Side-chain substitutions in a minibinder against a NifU family Fe-S cluster assembly protein

The starting design was a helical minibinder of 64 residues, set against a SUF system NifU family Fe-S cluster assembly protein from a Verrucomicrobiota bacterium. All structures and effects of sequence changes described here were predicted by computation, not measured.

Target sequence: MMDIDELYQSIILDHSKRPRNFGELPPPATKGEGYNPACGDEVTVFVKEAPDHTVEQIRFTGQACAICMASTSLMTTQVKGKTVADALKLKESFVQFLTTEAEPPKGLGNLLALSGVKKFPQRLKCATLGWHAFSEALKNARD

Starting binder sequence: REEIMRELYRLTGGRYSFREIEDFIFIMAMNGVFNEEYVKEFFDIDDERVAERFVELAKEYIAQ

A model of the two together, with the target as the first chain:
């Protein structure tokens, strides 16, 4: 029998070892970079918006810890197909969930697998670095 | 702590860095699940006794 903690662990391990949407996108996709100077983690997120402002394509590259890889991989699966506005609300909800005592908000989906990061504050940057790079890519698309 | 990590490194056949091993152990601690099957799958370990020893040492590593 698989309980919720086992499911969460399997999701994290899967996404760290087999990251989804790994790779680059060519122009007109824009990119954003995230860098954690404390451990040297580095990610680049590539985003192409559809004319209706949904996240049409998203990919990422990087050299980073397993938690950062898993978090960024999960992010790409959660934001694809959402409007940019909804994707940024999801980022805000996720970051707030990890950094406060708030109950998990609706709509996090498989991002809830990362809930255990709250017990290890030193890993919070790992869990949010990809989201920061995503925001940067969106900002760069708008100049 | 270094002593435990060196043994963990040997158990994975020297194919994974200390950082990669530590990251995996933190993932187990995050969820509170120390599953030998996940150790076997992640590190491509066939030997059940090796996986059992890995879990034992991982718990010891976290306790420090």
């Amino acid at each position: 029998m698989m309980d919720i903690d086992e499911l969460y662990q399997s999701i994290i391990l899967d996404h760290s070892k087999r990251p989804r949407n790994f790779g680059e996108l060519p122009p007109p996709a824009t990119k954003g970079e995230g860098y954690n100077p404390a451990c040297g983690d580095e990610v680049t997120v590539f985003v192409k918006e559809a004319p209706d402002h949904t996240v049409e394509q998203i990919r990422f590259t990087g050299q980073a810890c397993a938690i950062c890889m898993a978090s960024t991989s999960l992010m790409t699966t959660q934001v694809k197909g959402k409007t940019v506005a909804d994707a940024l609300k999801l980022k805000e909800s996720f970051v707030q969930f990890l950094t406060t005592e708030a109950e998990p908000p609706k709509g996090l989906g498989n991002l809830l697998a990362l809930s255990g990061v709250k017990k290890f504050p030193q890993r919070l940057k790992c869990a949010t670095l990809g989201w920061h790079a995503f925001s940067e890519a969106l900002k760069n698309a708008r100049d | 702590r270094e002593e435990i990590m060196r043994e963990l490194y040997r158990l994975t056949g020297g194919r994974y860095s200390f950082r990669e091993i530590e990251d995996f152990i933190f993932i187990m601690a995050m969820n509170g699940v120390f599953n030998e099957e996940y150790v076997k799958e992640f590190f491509d370990i066939d030997d059940e006794r090796v996986a059992e020893r890995f879990v034992e040492l991982a718990k010891e590593y976290i306790a420090q």

The binder lay against the target mainly through its second helix. There, D23 met target C65, A66 and R123, while F26 and A29 rested on target F120. Binder F24 and I27 covered target L13, M30 reached target I67, G116, V117 and F120, and N31 lay on target Y8 and Q9. Binder V33, in the following loop, and Y38 and F42, in the third helix, ran along the target helix spanning D5 to K17. Each candidate was made from, and compared with, the best design so far, called the parent sequence.

1. F26Y+N31T probably left the binder holding the target much more tightly. Binder Y26 kept the ring's packing on target F120 and R123 and added a hydrogen bond to Q122, while binder T31 stayed on target Y8 and Q9 and gained a hydrogen bond to Q9. Binder Y38 and F42 each lost a hydrogen bond. The two new hydroxyl groups may have suited the nearby glutamines, but neither substitution was tested alone. Both entered the parent sequence.

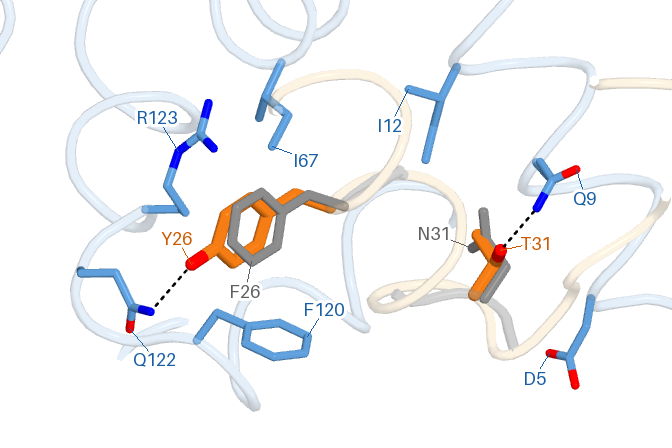
Binder substitutions F26Y+N31T near target Q9, F120, Q122 and R123, with old side chains in gray, new ones in orange and target residues in blue. Only one of the repeated predictions is pictured each time, with dashes for its possible hydrogen bonds; the text follows the consensus of the predictions, so the two can differ.

2. The F24R variant showed essentially unchanged predicted binding. Binder F24 had packed on target L13, whereas arginine only grazed L13, S16 and A66. The ring's contact was apparently dispensable, but the charge offered no advantage, and F24 stayed.

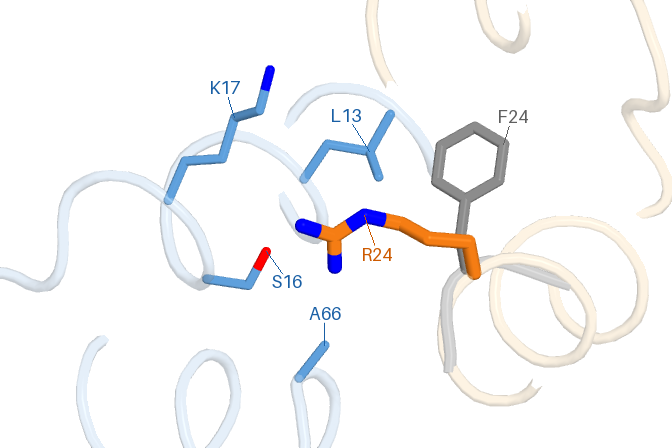
Binder F24R with target L13, S16, K17 and A66.

3. As for I25V, the binder ended up binding better in the model. Neither isoleucine nor the smaller valine made steady contact with the target from this second-helix position, so the contacts did not explain the gain. V25 was carried forward.

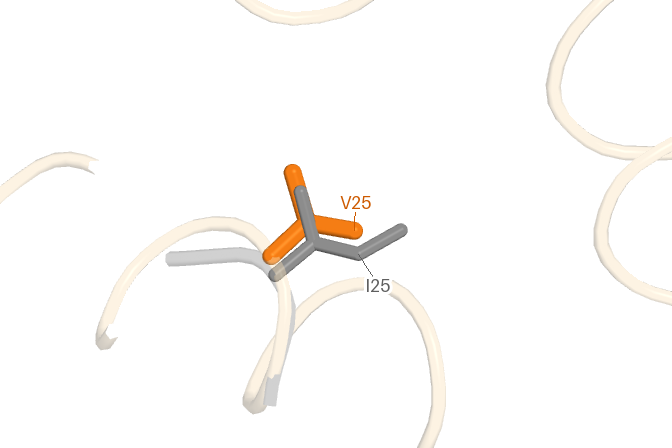
Binder I25V, with no target residue close enough to be drawn.

4. M30Q probably left the binder holding the target far less tightly. In the parent sequence, M30 packed among target I67, L114, G116, V117 and F120, and its backbone hydrogen-bonded to target K119. With glutamine, the complex could not be modelled reliably. An amide was presumably a poor substitute for methionine's thioether in such nonpolar surroundings, and the candidate was dropped.

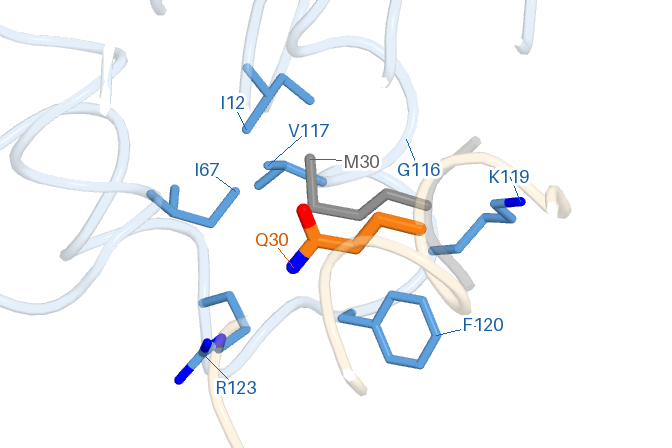
Binder M30Q with target I67, G116, V117 and F120.

5. The M30P variant showed greatly reduced predicted binding. Again, no dependable placement on the target emerged. Proline lacks both methionine's reach and the backbone NH that a helix uses, so it may have underfilled the site and distorted the binder's second helix. M30 was retained.

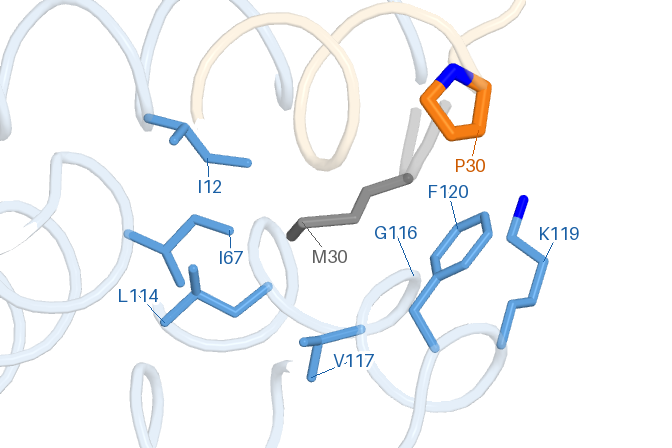
Binder M30P, laid onto the parent's pose, with target I67, L114, V117 and F120.

6. With R19Y, the binder ended up with much worse modelled binding. Binder R19, in the second helix, had formed a salt bridge with target D41. Tyrosine hydrogen-bonded to D41 and to the backbone of target C65, and also packed on C65. These neutral contacts apparently could not replace a positive charge facing the carboxylate, and R19 stayed.

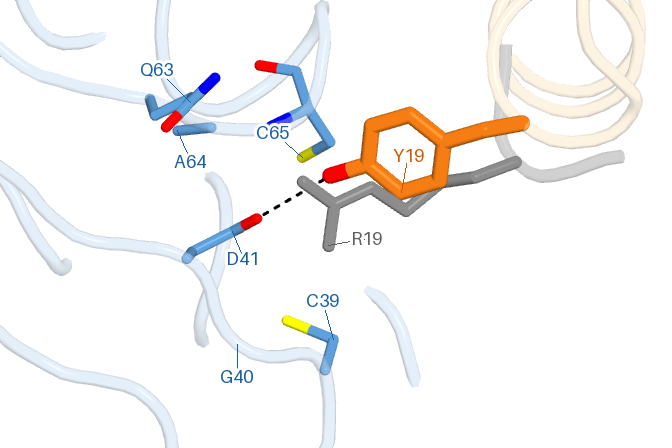
Binder R19Y with target C39, D41 and C65.

7. Y26N+V33Q was predicted to loosen the binder's hold greatly. Binder N26 only brushed target R123, giving up the tyrosine's packing on F120 and its hydrogen bond to Q122. Binder Q33 kept the valine's contacts with target D5, E6 and Q9. The salt bridge from binder D23 to target R123 also vanished, as did the contacts of binder A29. This pointed toward the missing ring as the cause, although the substitutions were not separated. Neither was kept.

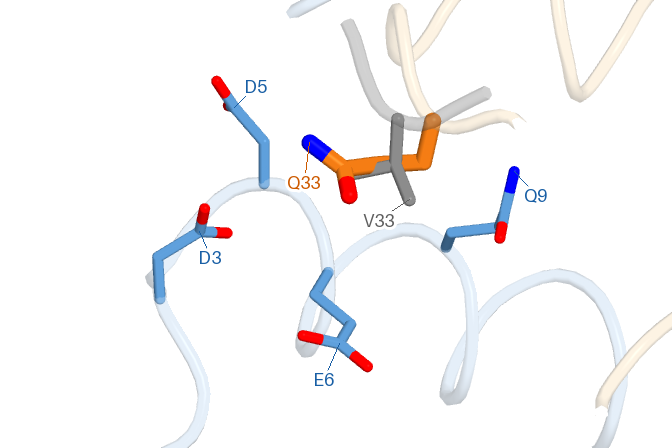
Binder V33Q with target D3, D5, E6 and Q9.

8. The M28F variant showed a large fall in computed binding. Methionine at this second-helix position had scarcely reached target Q9, whereas phenylalanine packed on it. However, binder D23 lost its packing on target A66, and binder F42 on target L13, while binder Y38 gained contacts. The rigid ring may have shifted the neighbouring helices, and the parent sequence stood.

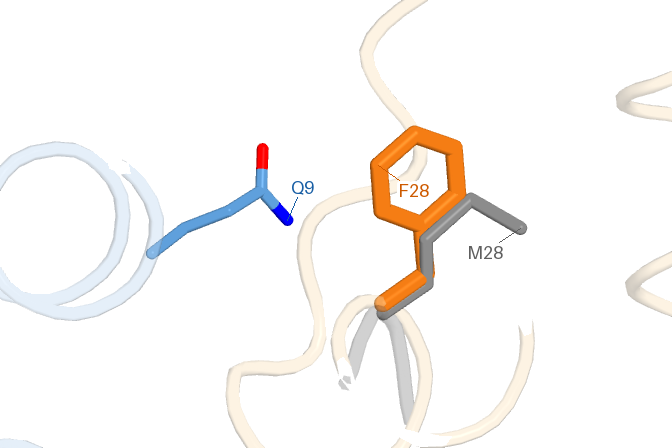
Binder M28F with target Q9.

9. As for Y38V, the binder was predicted to bind better. By this stage the third-helix tyrosine only skimmed target E6 and Q9, and valine likewise only skimmed Q9 and L13. A large aromatic side chain seemed unnecessary here, though these faint contacts gave no clear reason for the improvement. V38 joined the parent sequence.

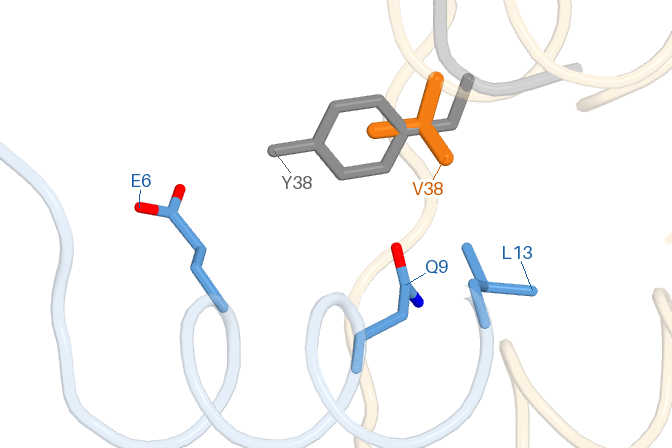
Binder Y38V with target E6, Q9 and L13.

10. M30H probably left the binder attached far more weakly. Histidine packed on target G116 and V117 and hydrogen-bonded to their backbone, but it lost methionine's contacts with I67, L114 and F120. Binder Y26 also lost its bond to target Q122. As with glutamine, polarity seemed a poor exchange for nonpolar packing, and the candidate was set aside.

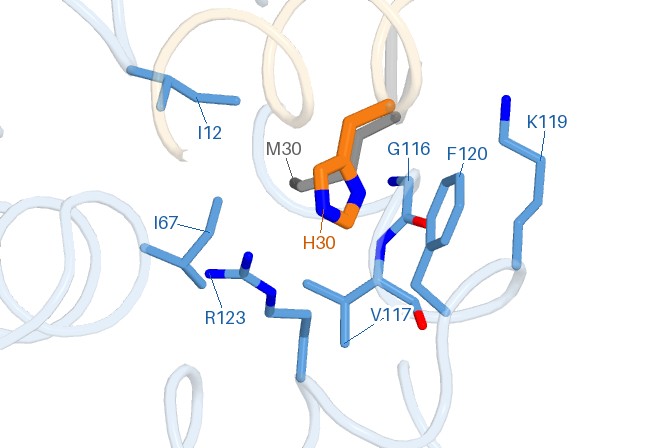
Binder M30H with target I67, G116, V117 and F120.

11. The D23E variant showed sharply reduced binding in the prediction. Binder D23 had packed on target C65 and A66, hydrogen-bonded to the A66 backbone and formed a salt bridge with R123. Glutamate kept the C65 contact and the hydrogen bond, but lost the A66 packing and the salt bridge, and target R123 paired with binder E22 instead. One extra methylene apparently put the same charge out of position, so D23 remained.

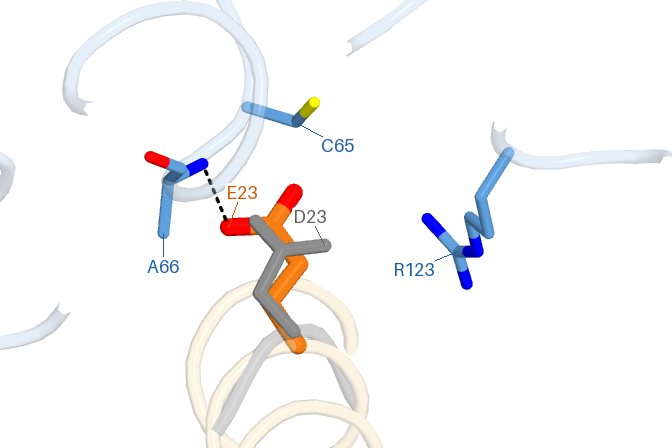
Binder D23E with target C65, A66 and R123.

12. With T31P+V33L, expected binding ended up much worse. Binder P31 touched target D5 and Q9 but lacked the threonine's packing on Y8 and its hydrogen bond to Q9. In the binder's loop, L33 kept the backbone bond to target Q9 but no longer packed on it. Losing the hydroxyl or straining the helix with proline could have been responsible, though leucine might have contributed. Both substitutions were discarded.

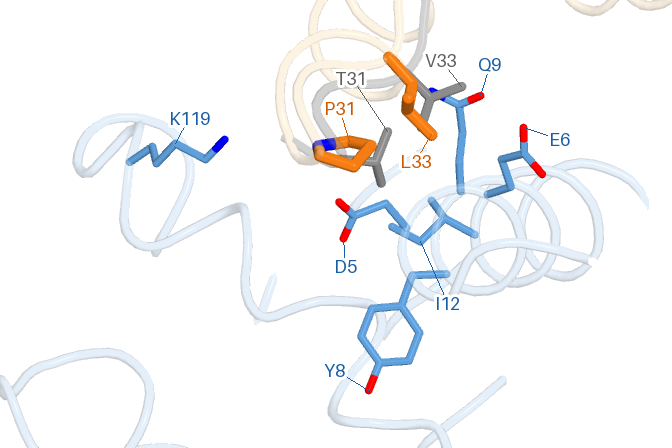
Binder T31P+V33L with target D5, E6, Y8 and Q9.

13. T31F probably left the binder with a much looser grip. Phenylalanine spread over target D5, Y8, Q9 and I12, but could not form the threonine's hydrogen bond to Q9. The bonds from binder Y26 to target Q122 and from binder A29 to target K119 also disappeared. A small polar side chain seemed to fit better than a bulky ring, and T31 was kept.

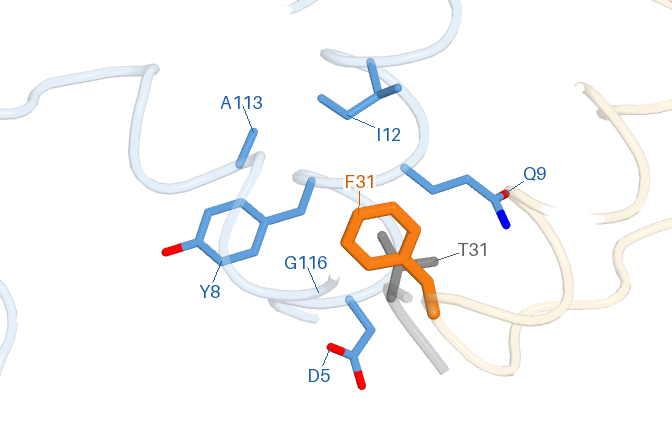
Binder T31F with target D5, Y8, Q9 and I12.

14. The M30I variant showed about the same predicted binding as its parent. Isoleucine preserved the packing on target I67, G116, V117 and F120, though it lost the L114 contact and the backbone bond to K119. This suggested that nonpolar bulk mattered more than methionine's exact shape. With nothing gained, M30 stayed.

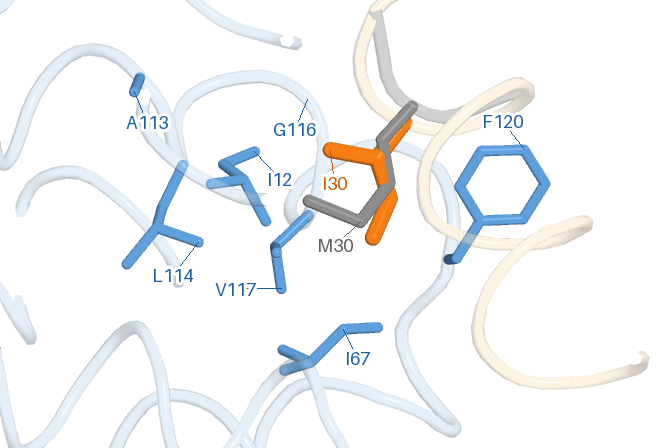
Binder M30I with target I67, L114, G116, V117 and F120.

15. As for I27V+M30E, the binder ended up binding far worse in the model. Binder V27 still packed on target I12 and L13. Binder E30 lost the contacts with target I67, L114, G116 and V117, kept F120, and formed a salt bridge with R123, which no longer paired with binder D23. The earlier polar substitutions at position 30 made glutamate the likelier cause, but valine was not tested alone. The pair was rejected.

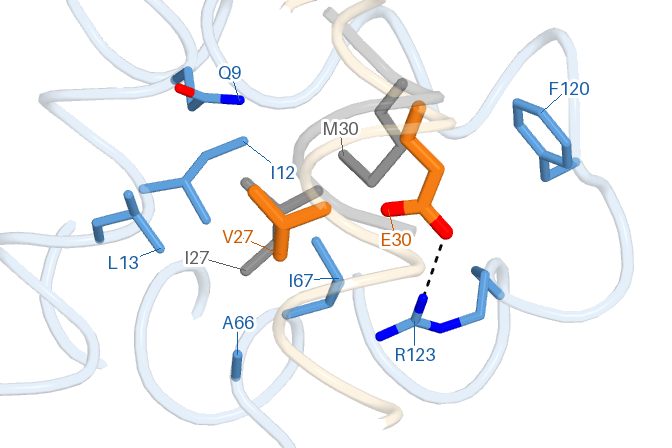
Binder I27V+M30E with target I12, L13, I67, F120 and R123.

16. D23N+Y26L probably left the binder bound much less firmly. Uncharged binder N23 retained only its packing on target A66, losing the hydrogen bond and the R123 salt bridge. Binder L26 lay against target I67 and R123 instead of F120 and Q122. Either loss could have accounted for the decline, and the parent sequence was retained.

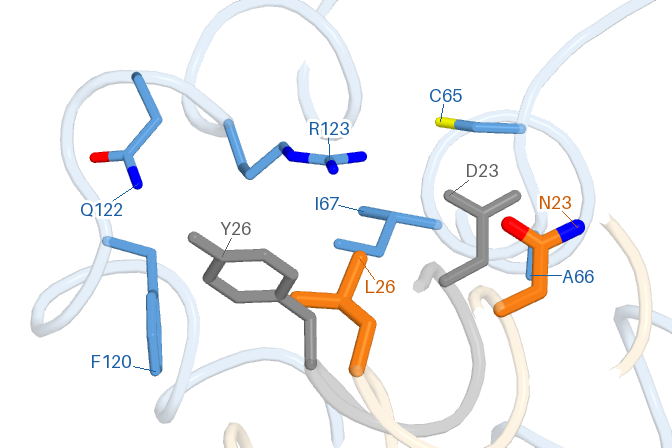
Binder D23N+Y26L with target A66, I67, F120, Q122 and R123.

The best design was candidate 9, which carried I25V+F26Y+N31T+Y38V. Its interface was modelled with confidence, and its predicted binding was far better than that of the starting design.

Final binder sequence: REEIMRELYRLTGGRYSFREIEDFVYIMAMTGVFNEEVVKEFFDIDDERVAERFVELAKEYIAQ

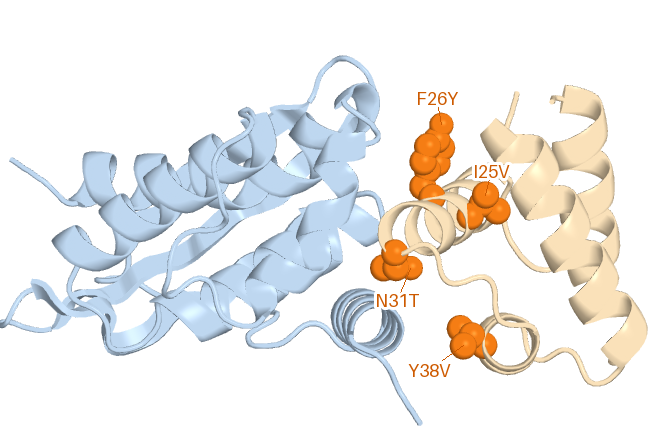
The whole final complex, with the target in pale blue, the binder in pale orange and the side chains that differ from the start as orange spheres.

For this target, the predictions favored an interface carried by the binder's second helix. Binder position 30 called for a nonpolar side chain, methionine or isoleucine, against target I67, V117 and F120. Arginine was preferred at binder position 19, facing target D41, and the short aspartate at 23, between target A66 and R123. Tyrosine at binder position 26 and threonine at 31, favored as a pair, combined packing with hydrogen bonds to target Q122 and Q9. Binder I27 and V33 added contacts with the target helix bearing Q9 and L13, while valine was favored at binder positions 25 and 38 despite little or no contact. The predictions argued against polar residues or proline at binder position 30, a longer acid at 23, and aromatic rings at 19, 28 or 31, even where those rings made new contacts.